# Design review: a minibinder against bacterial arsenate reductase

The target is a bacterial arsenate reductase, and the binder is a 74-residue miniprotein. Every structure and outcome here is a computed prediction, untested by experiment.

Target sequence: MITIWHNPRCSKSRQTLALIEGKGDITVRRYLDDAPSLEDIEKVQSLLGVKAVDMMRPKEARFRELGLSKTADEATLLAAMAANPILIERPIVISSSAAAIGRPPEAVLDIL

Starting binder: GPSPEEDLQLTFNKEGKLTIKLIGVPKKHEAAVLKRVVELYRKLRKGPGTPLSKEDREIYRREMYEFYRKLAAQ

The two are predicted to dock like this:
Amino acid sequence: MITIWHNPRCSKSRQTLALIEGKGDITVRRYLDDAPSLEDIEKVQSLLGVKAVDMMRPKEARFRELGLSKTADEATLLAAMAANPILIERPIVISSSAAAIGRPPEAVLDIL
Amino acid sequence: GPSPEEDLQLTFNKEGKLTIKLIGVPKKHEAAVLKRVVELYRKLRKGPGTPLSKEDREIYRREMYEFYRKLAAQ
């Protein structure tokens, strides 16, 4: 089972989905409409092996509106993504044992 | 004043996972609320990826809304 956290308005998200279609059973999660839970985000962070800020979009206006900084504590950044899914970097491709951010899109092929 | 549930929605979905909505939380309090949301959740959780028991979910909601109520009164 492969899941993609997908934004159809994002070209890299569309390119990534096109690359993985046909590689197995794909579940498309439109994470802006179906917000990931705190547990979903924690699991994906663990699979990515990154700091919370490195799976976020700090240039997004909502980041500044919340008073966040790139050095904010991990707990605050994780909660911010759960409450504001626009802050989550996309796309993210997730398997049972690994995850990758599709930037560039081809990077996700390493975890399939 | 307004009930905390109108400003801050803390729900556990079908899988027992926490979902969070900041509906009416004042901007000045948003960061403090977000920090407390995760800190308290992790304090009550028995381990990573382990859903809170039904009893601990009630404790979580009660303590979070008490925190928010006190924060909003400042």

The binder docks mainly through its second strand and first helix. On the strand, L18 hydrogen-bonds through its backbone to target L38 and E39, K17 forms a salt bridge with target D40, and I20 and L22 rest on target A83.

On the helix, L34 and V38 cover a nonpolar patch formed by target L38, L66, A75, A79 and A80, while binder Y41 lies against target L38 and E39. Binder E30 pairs with target R62, and binder R42 and R45 with target E42. Each round makes one substitution in the parent sequence, the best design up to that point.

## The helix face and the neighbouring strand

Round 1. Assuming the binder acquires K35Y, the complex is predicted to be about as stable as before. The lysine only grazes target D73 and T76. Tyrosine settles against D73 to no evident benefit and is not kept.

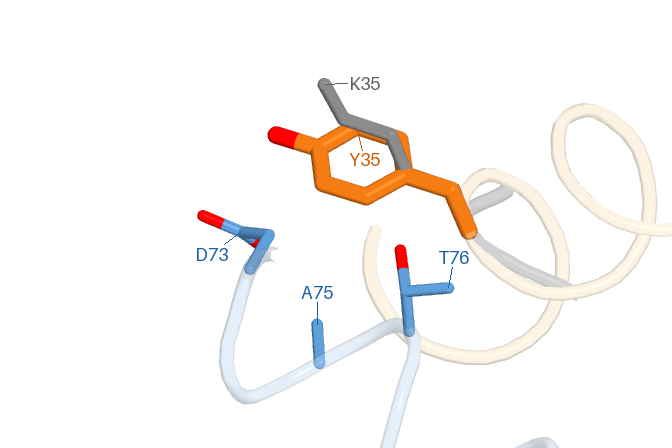
K35Y, with the old side chain in gray, the new one in orange and target D73, A75 and T76 in blue. Dashes in these pictures mark polar contacts in a single prediction; the text follows the consensus of the predictions, so the two can differ.

Round 2. With Y41W, the binder is expected to bind far more readily. Tryptophan retains the tyrosine's packing against target L38 and E39 and a hydrogen bond to E39, and it also reaches target E42. The larger ring probably covers more of this target helix. W41 joins the parent sequence.

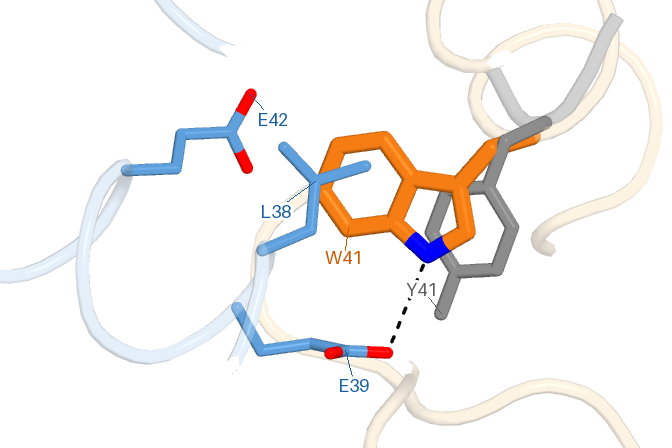
Y41W beside target L38, E39 and E42.

Round 3. The bottom line on K17R is poorer predicted binding. Arginine preserves the salt bridge to target D40 and the contact with E39, but gives up target S37. Positive charge alone seems insufficient, and lysine stays.

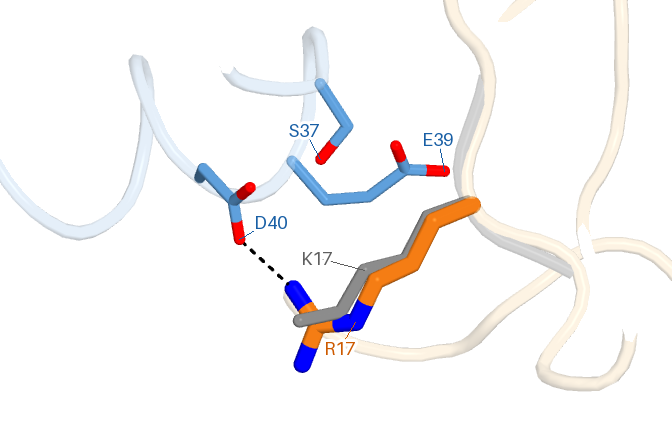
K17R with target S37, E39 and D40.

Round 4. In summary, A31L is a predicted improvement. Alanine hardly reaches target L66 and T76, whereas leucine lies against target L66, G67 and L68. It plausibly fills space where a target helix runs into a loop, and it is carried forward.

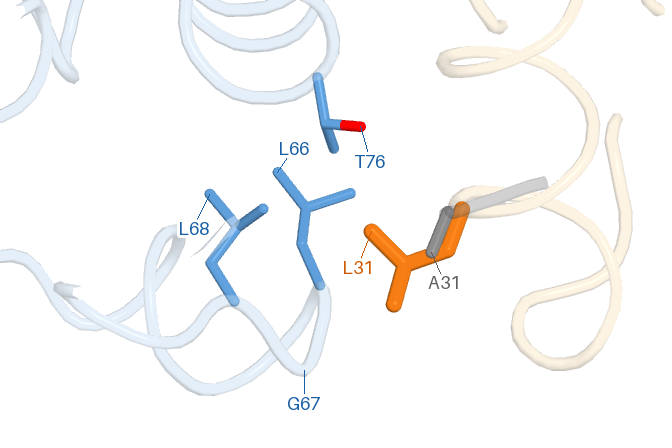
A31L among target L66, G67, L68 and T76.

## The strand's backbone contact

Round 5. After T19M, the computed affinity is about the same. Either side chain rests on target S37, and a new contact between binder I20 and target L38 makes little difference. Threonine remains.

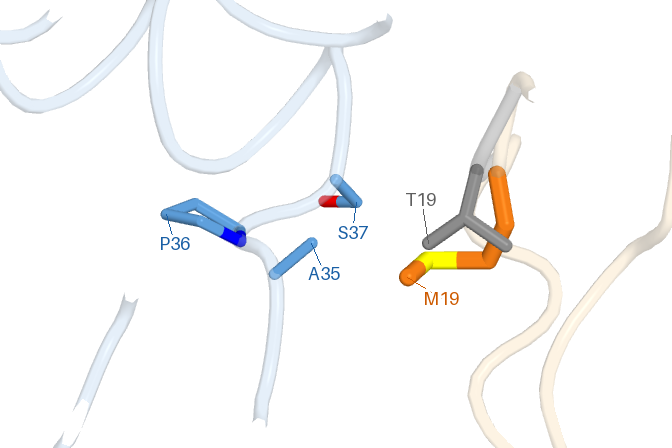
T19M near target A35, P36 and S37.

Round 6. The L18H variant, set against the parent sequence, is modelled as an equivalent binder. The backbone hydrogen bonds persist, and both the histidine and binder I20 gain contact with target L38. Binder V38 meanwhile loses target L38 and A79, so the changes may cancel. The substitution is dropped.

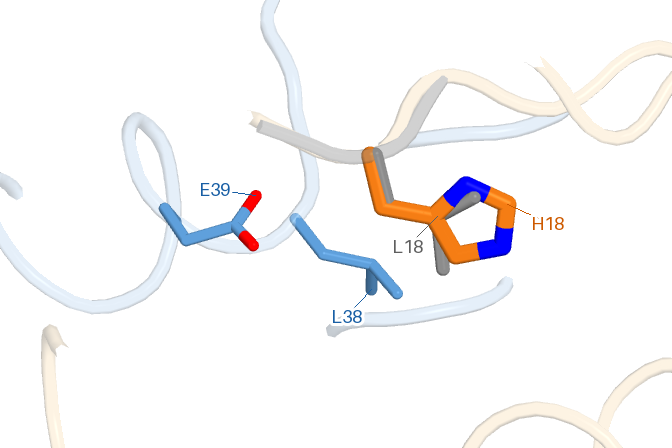
L18H beside target L38 and E39.

Round 7. Should the binder acquire L18F, the complex is predicted to be far less stable. Like histidine, phenylalanine keeps the backbone bonds and adds packing against target L38, so the contacts do not explain the loss. Leucine is retained.

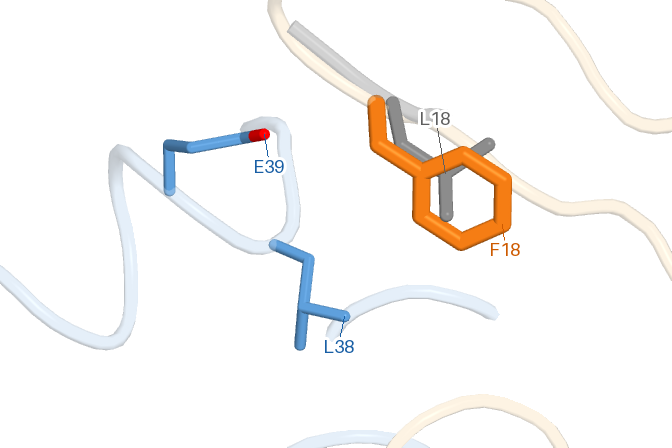
L18F beside target L38 and E39.

## The nonpolar patch and its charged rim

Round 8. Carrying V38A, the binder is expected to bind more readily. Valine touches target L38, A75 and A79, while alanine sits on target A75 and T76. Binder V37 now meets target A79, and binder R42 moves its salt bridge from target E42 to D73.

The smaller side chain may let the helix seat more comfortably on this alanine-rich surface. That appears to outweigh the costs: binder W41 loses its hydrogen bond to target E39 and its packing against target E42, and binder E15 approaches the like-charged target D40. A38 enters the parent sequence.

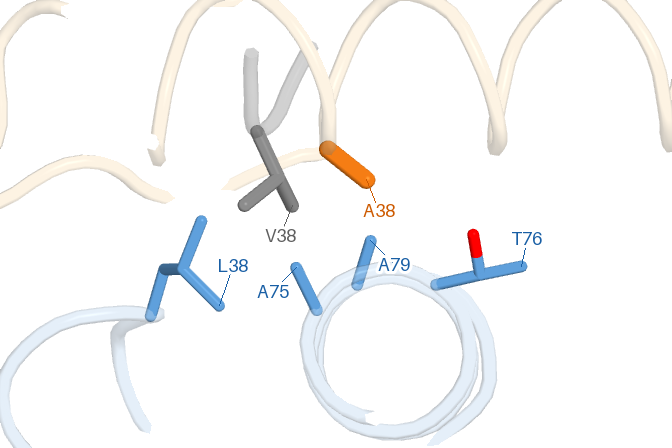
V38A with target L38, A75, T76 and A79.

Round 9. For E30Q, the bottom line is that predicted binding is essentially unaffected. The salt bridge to target R62 becomes a hydrogen bond, and contact with target L66 holds. A neutral polar partner seems adequate, though the parent sequence keeps glutamate.

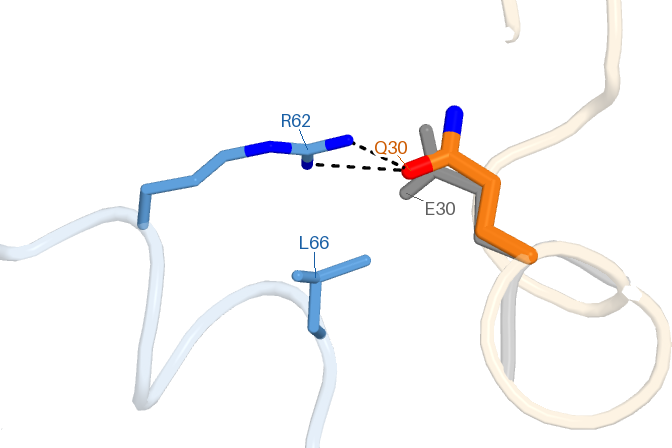
E30Q facing target R62 and L66.

Round 10. G49A sums up as a neutral change in the prediction. Glycine, in the loop after the binder helix, shares a backbone hydrogen bond with target E39. Alanine instead bonds to target E42 and touches E42 and K43, while binder R42 loses its salt bridge to target D73. This apparently even trade is not adopted.

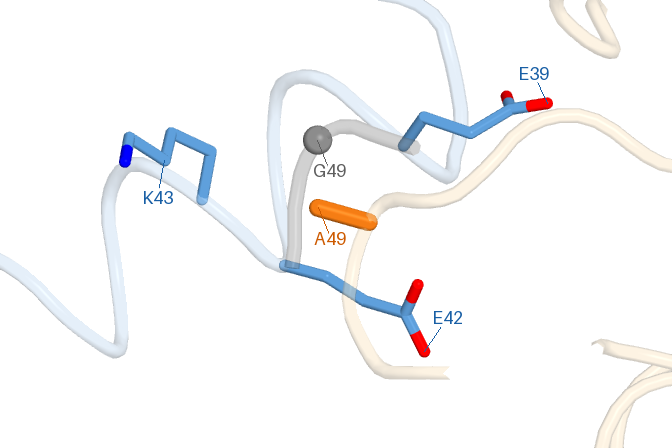
G49A near target E39, E42 and K43.

Round 11. Following R42K, modelled affinity is much as it was. Lysine reproduces both the salt bridge with target D73 and the packing against target A75, suggesting that either cation serves. Arginine stays.

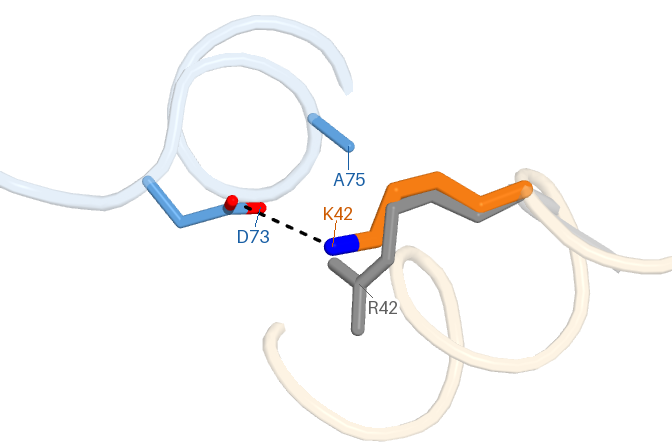
R42K with target D73 and A75.

Round 12. Compared with the parent sequence, the K17Y variant is a weaker predicted binder. Tyrosine still lies on target S37 and E39 but cannot form the salt bridge to D40, a likely cause of the decline. Other contacts also lapse, including that between binder R42 and target D73. The variant is set aside.

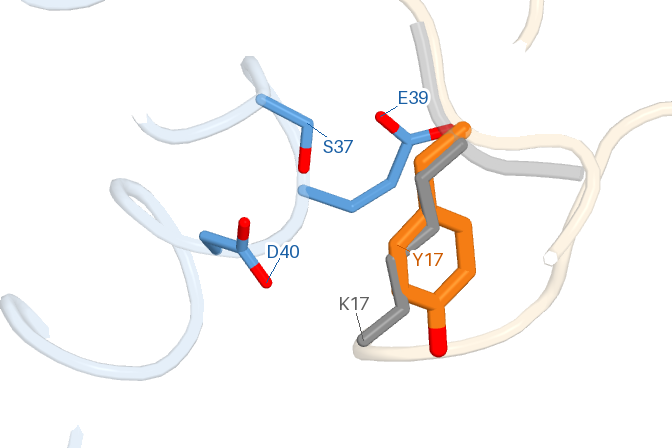
K17Y with target S37, E39 and D40.

Round 13. If the binder takes on W41R, the computed complex is about as stable as before. In the parent sequence, tryptophan rests on target L38 and E39 and now hydrogen-bonds to target E42. Arginine keeps that packing and forms salt bridges with both glutamates, which may compensate for the missing ring. Tryptophan is retained.

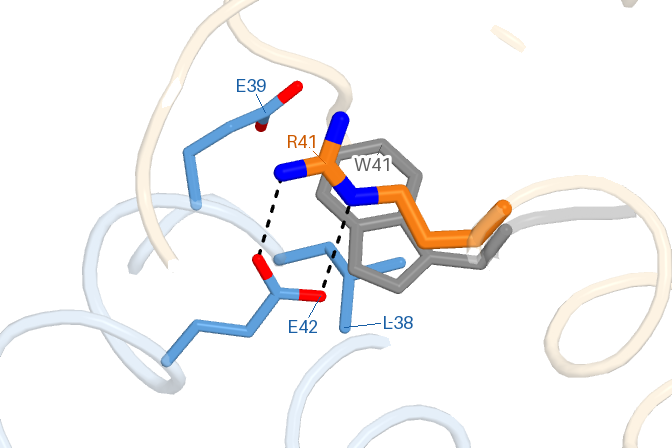
W41R beside target L38, E39 and E42.

Round 14. With L34R, the binder is predicted to bind far less readily. Leucine nestles among target L66, A79 and A80, but the variant cannot be placed reliably on the target, so its contacts are unknown. Burying a charge in this nonpolar patch is the probable penalty, and leucine stays.

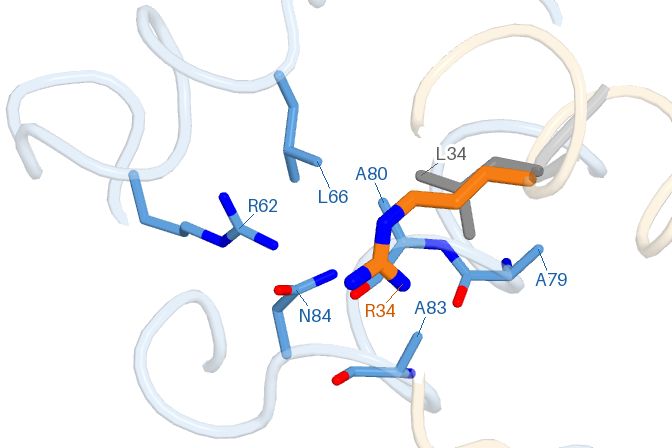
L34R laid onto the earlier design's pose, with target R62, L66, A79, A80, A83 and N84.

## The loop, the strand and the start of the helix

Round 15. The verdict on T50S is that predicted binding hardly moves. Threonine and serine both merely brush target E39, so the methyl group seems dispensable, despite some shifts in contacts elsewhere. The parent sequence is unchanged.

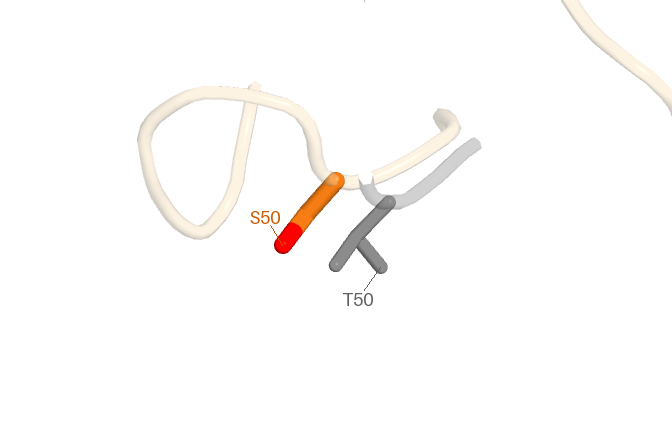
T50S, with no target residue close enough to be drawn.

Round 16. I20E amounts to a large predicted setback. Isoleucine sits against target A83, whereas glutamate only skims target A82 and A83. The likely costs are lost nonpolar packing and a carboxylate with no charged partner on the target. Isoleucine is kept.

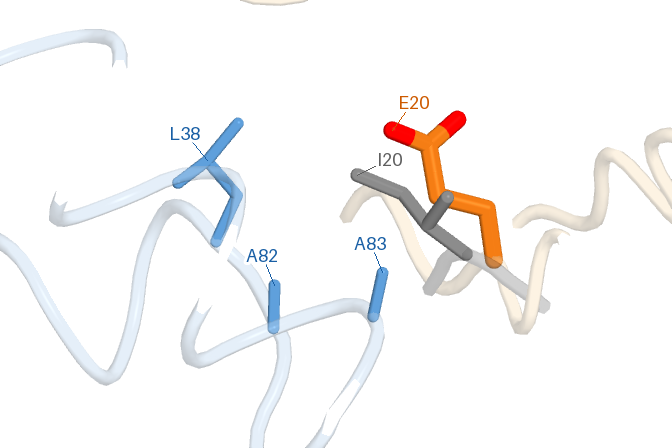
I20E near target L38, A82 and A83.

Round 17. After G49E, the expected affinity is about the same. The backbone bond to target E39 disappears, and glutamate finds no lasting contact in its place. As with alanine, this suggests the bond is not essential. Glycine remains.

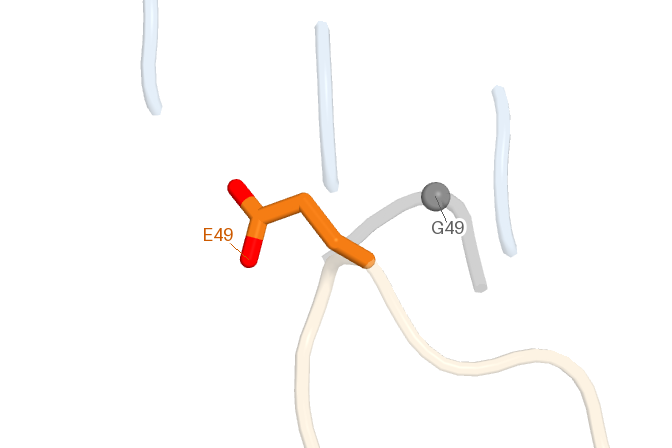
G49E, with the old binder laid onto the new pose and no target residue close enough to be drawn.

Round 18. Set against the parent sequence, the E30A variant is modelled as a weaker binder. Alanine loses the salt bridge to target R62 and scarcely reaches target L66. Since glutamine is tolerated, length and a polar tip probably matter more than charge. Glutamate stays.

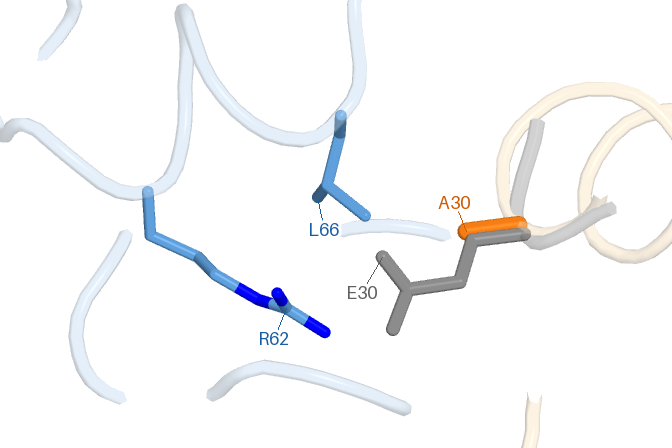
E30A facing target R62 and L66.

Round 19. Assuming the binder acquires T19H, the predicted complex is about as stable as before. Histidine stays on target S37 and adds a hydrogen bond to the backbone of target A35, while binder G49 loses its bond to target E39. The substitution is not carried forward.

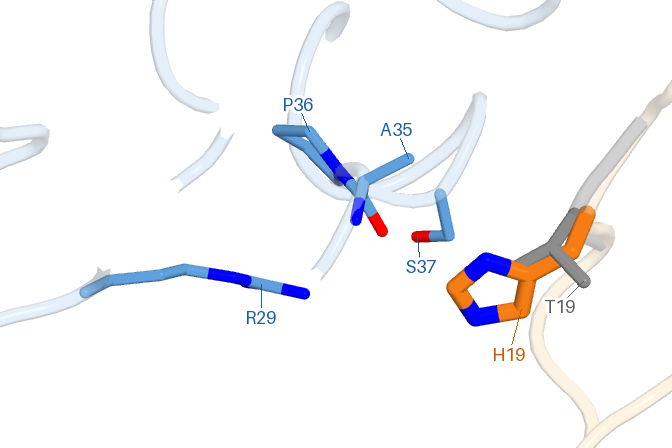
T19H near target R29, A35, P36 and S37.

## The whole interface

The best design combines A31L, V38A and Y41W. It is predicted to bind far better than the starting design, and its interface is modelled with confidence.

Final binder: GPSPEEDLQLTFNKEGKLTIKLIGVPKKHELAVLKRVAELWRKLRKGPGTPLSKEDREIYRREMYEFYRKLAAQ

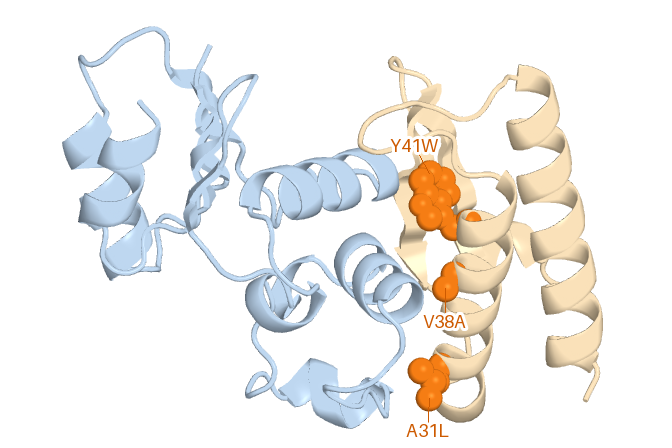
The final complex, with the target in pale blue, the binder in pale orange and the side chains that differ from the start as orange spheres.

The predictions favor a nonpolar centre with carefully sized side chains. Binder L34 covers target L66, A79 and A80, and binder I20 and L22 cover target A83. At binder position 38, alanine fares better than valine. Leucine is preferred to alanine at 31, although its contacts with the target loop are not prominent in the final model. At 41, tryptophan does far better than tyrosine against target L38, E39 and E42, and arginine is a comparable alternative.

Around that centre, the favored design bonds the backbone of binder L18 to target L38 and E39. It has lysine at binder position 17 for target S37 and D40, glutamate or glutamine at 30 for target R62, and arginine or lysine at 42 for target D73. Binder positions 19, 35, 49 and 50 accept the substitutions tried, without gain.

The models argue most strongly against the charged substitutions L34R and I20E, and against phenylalanine at binder position 18, where histidine is tolerated. They also disfavor arginine or tyrosine at 17 and shortening 30 to alanine.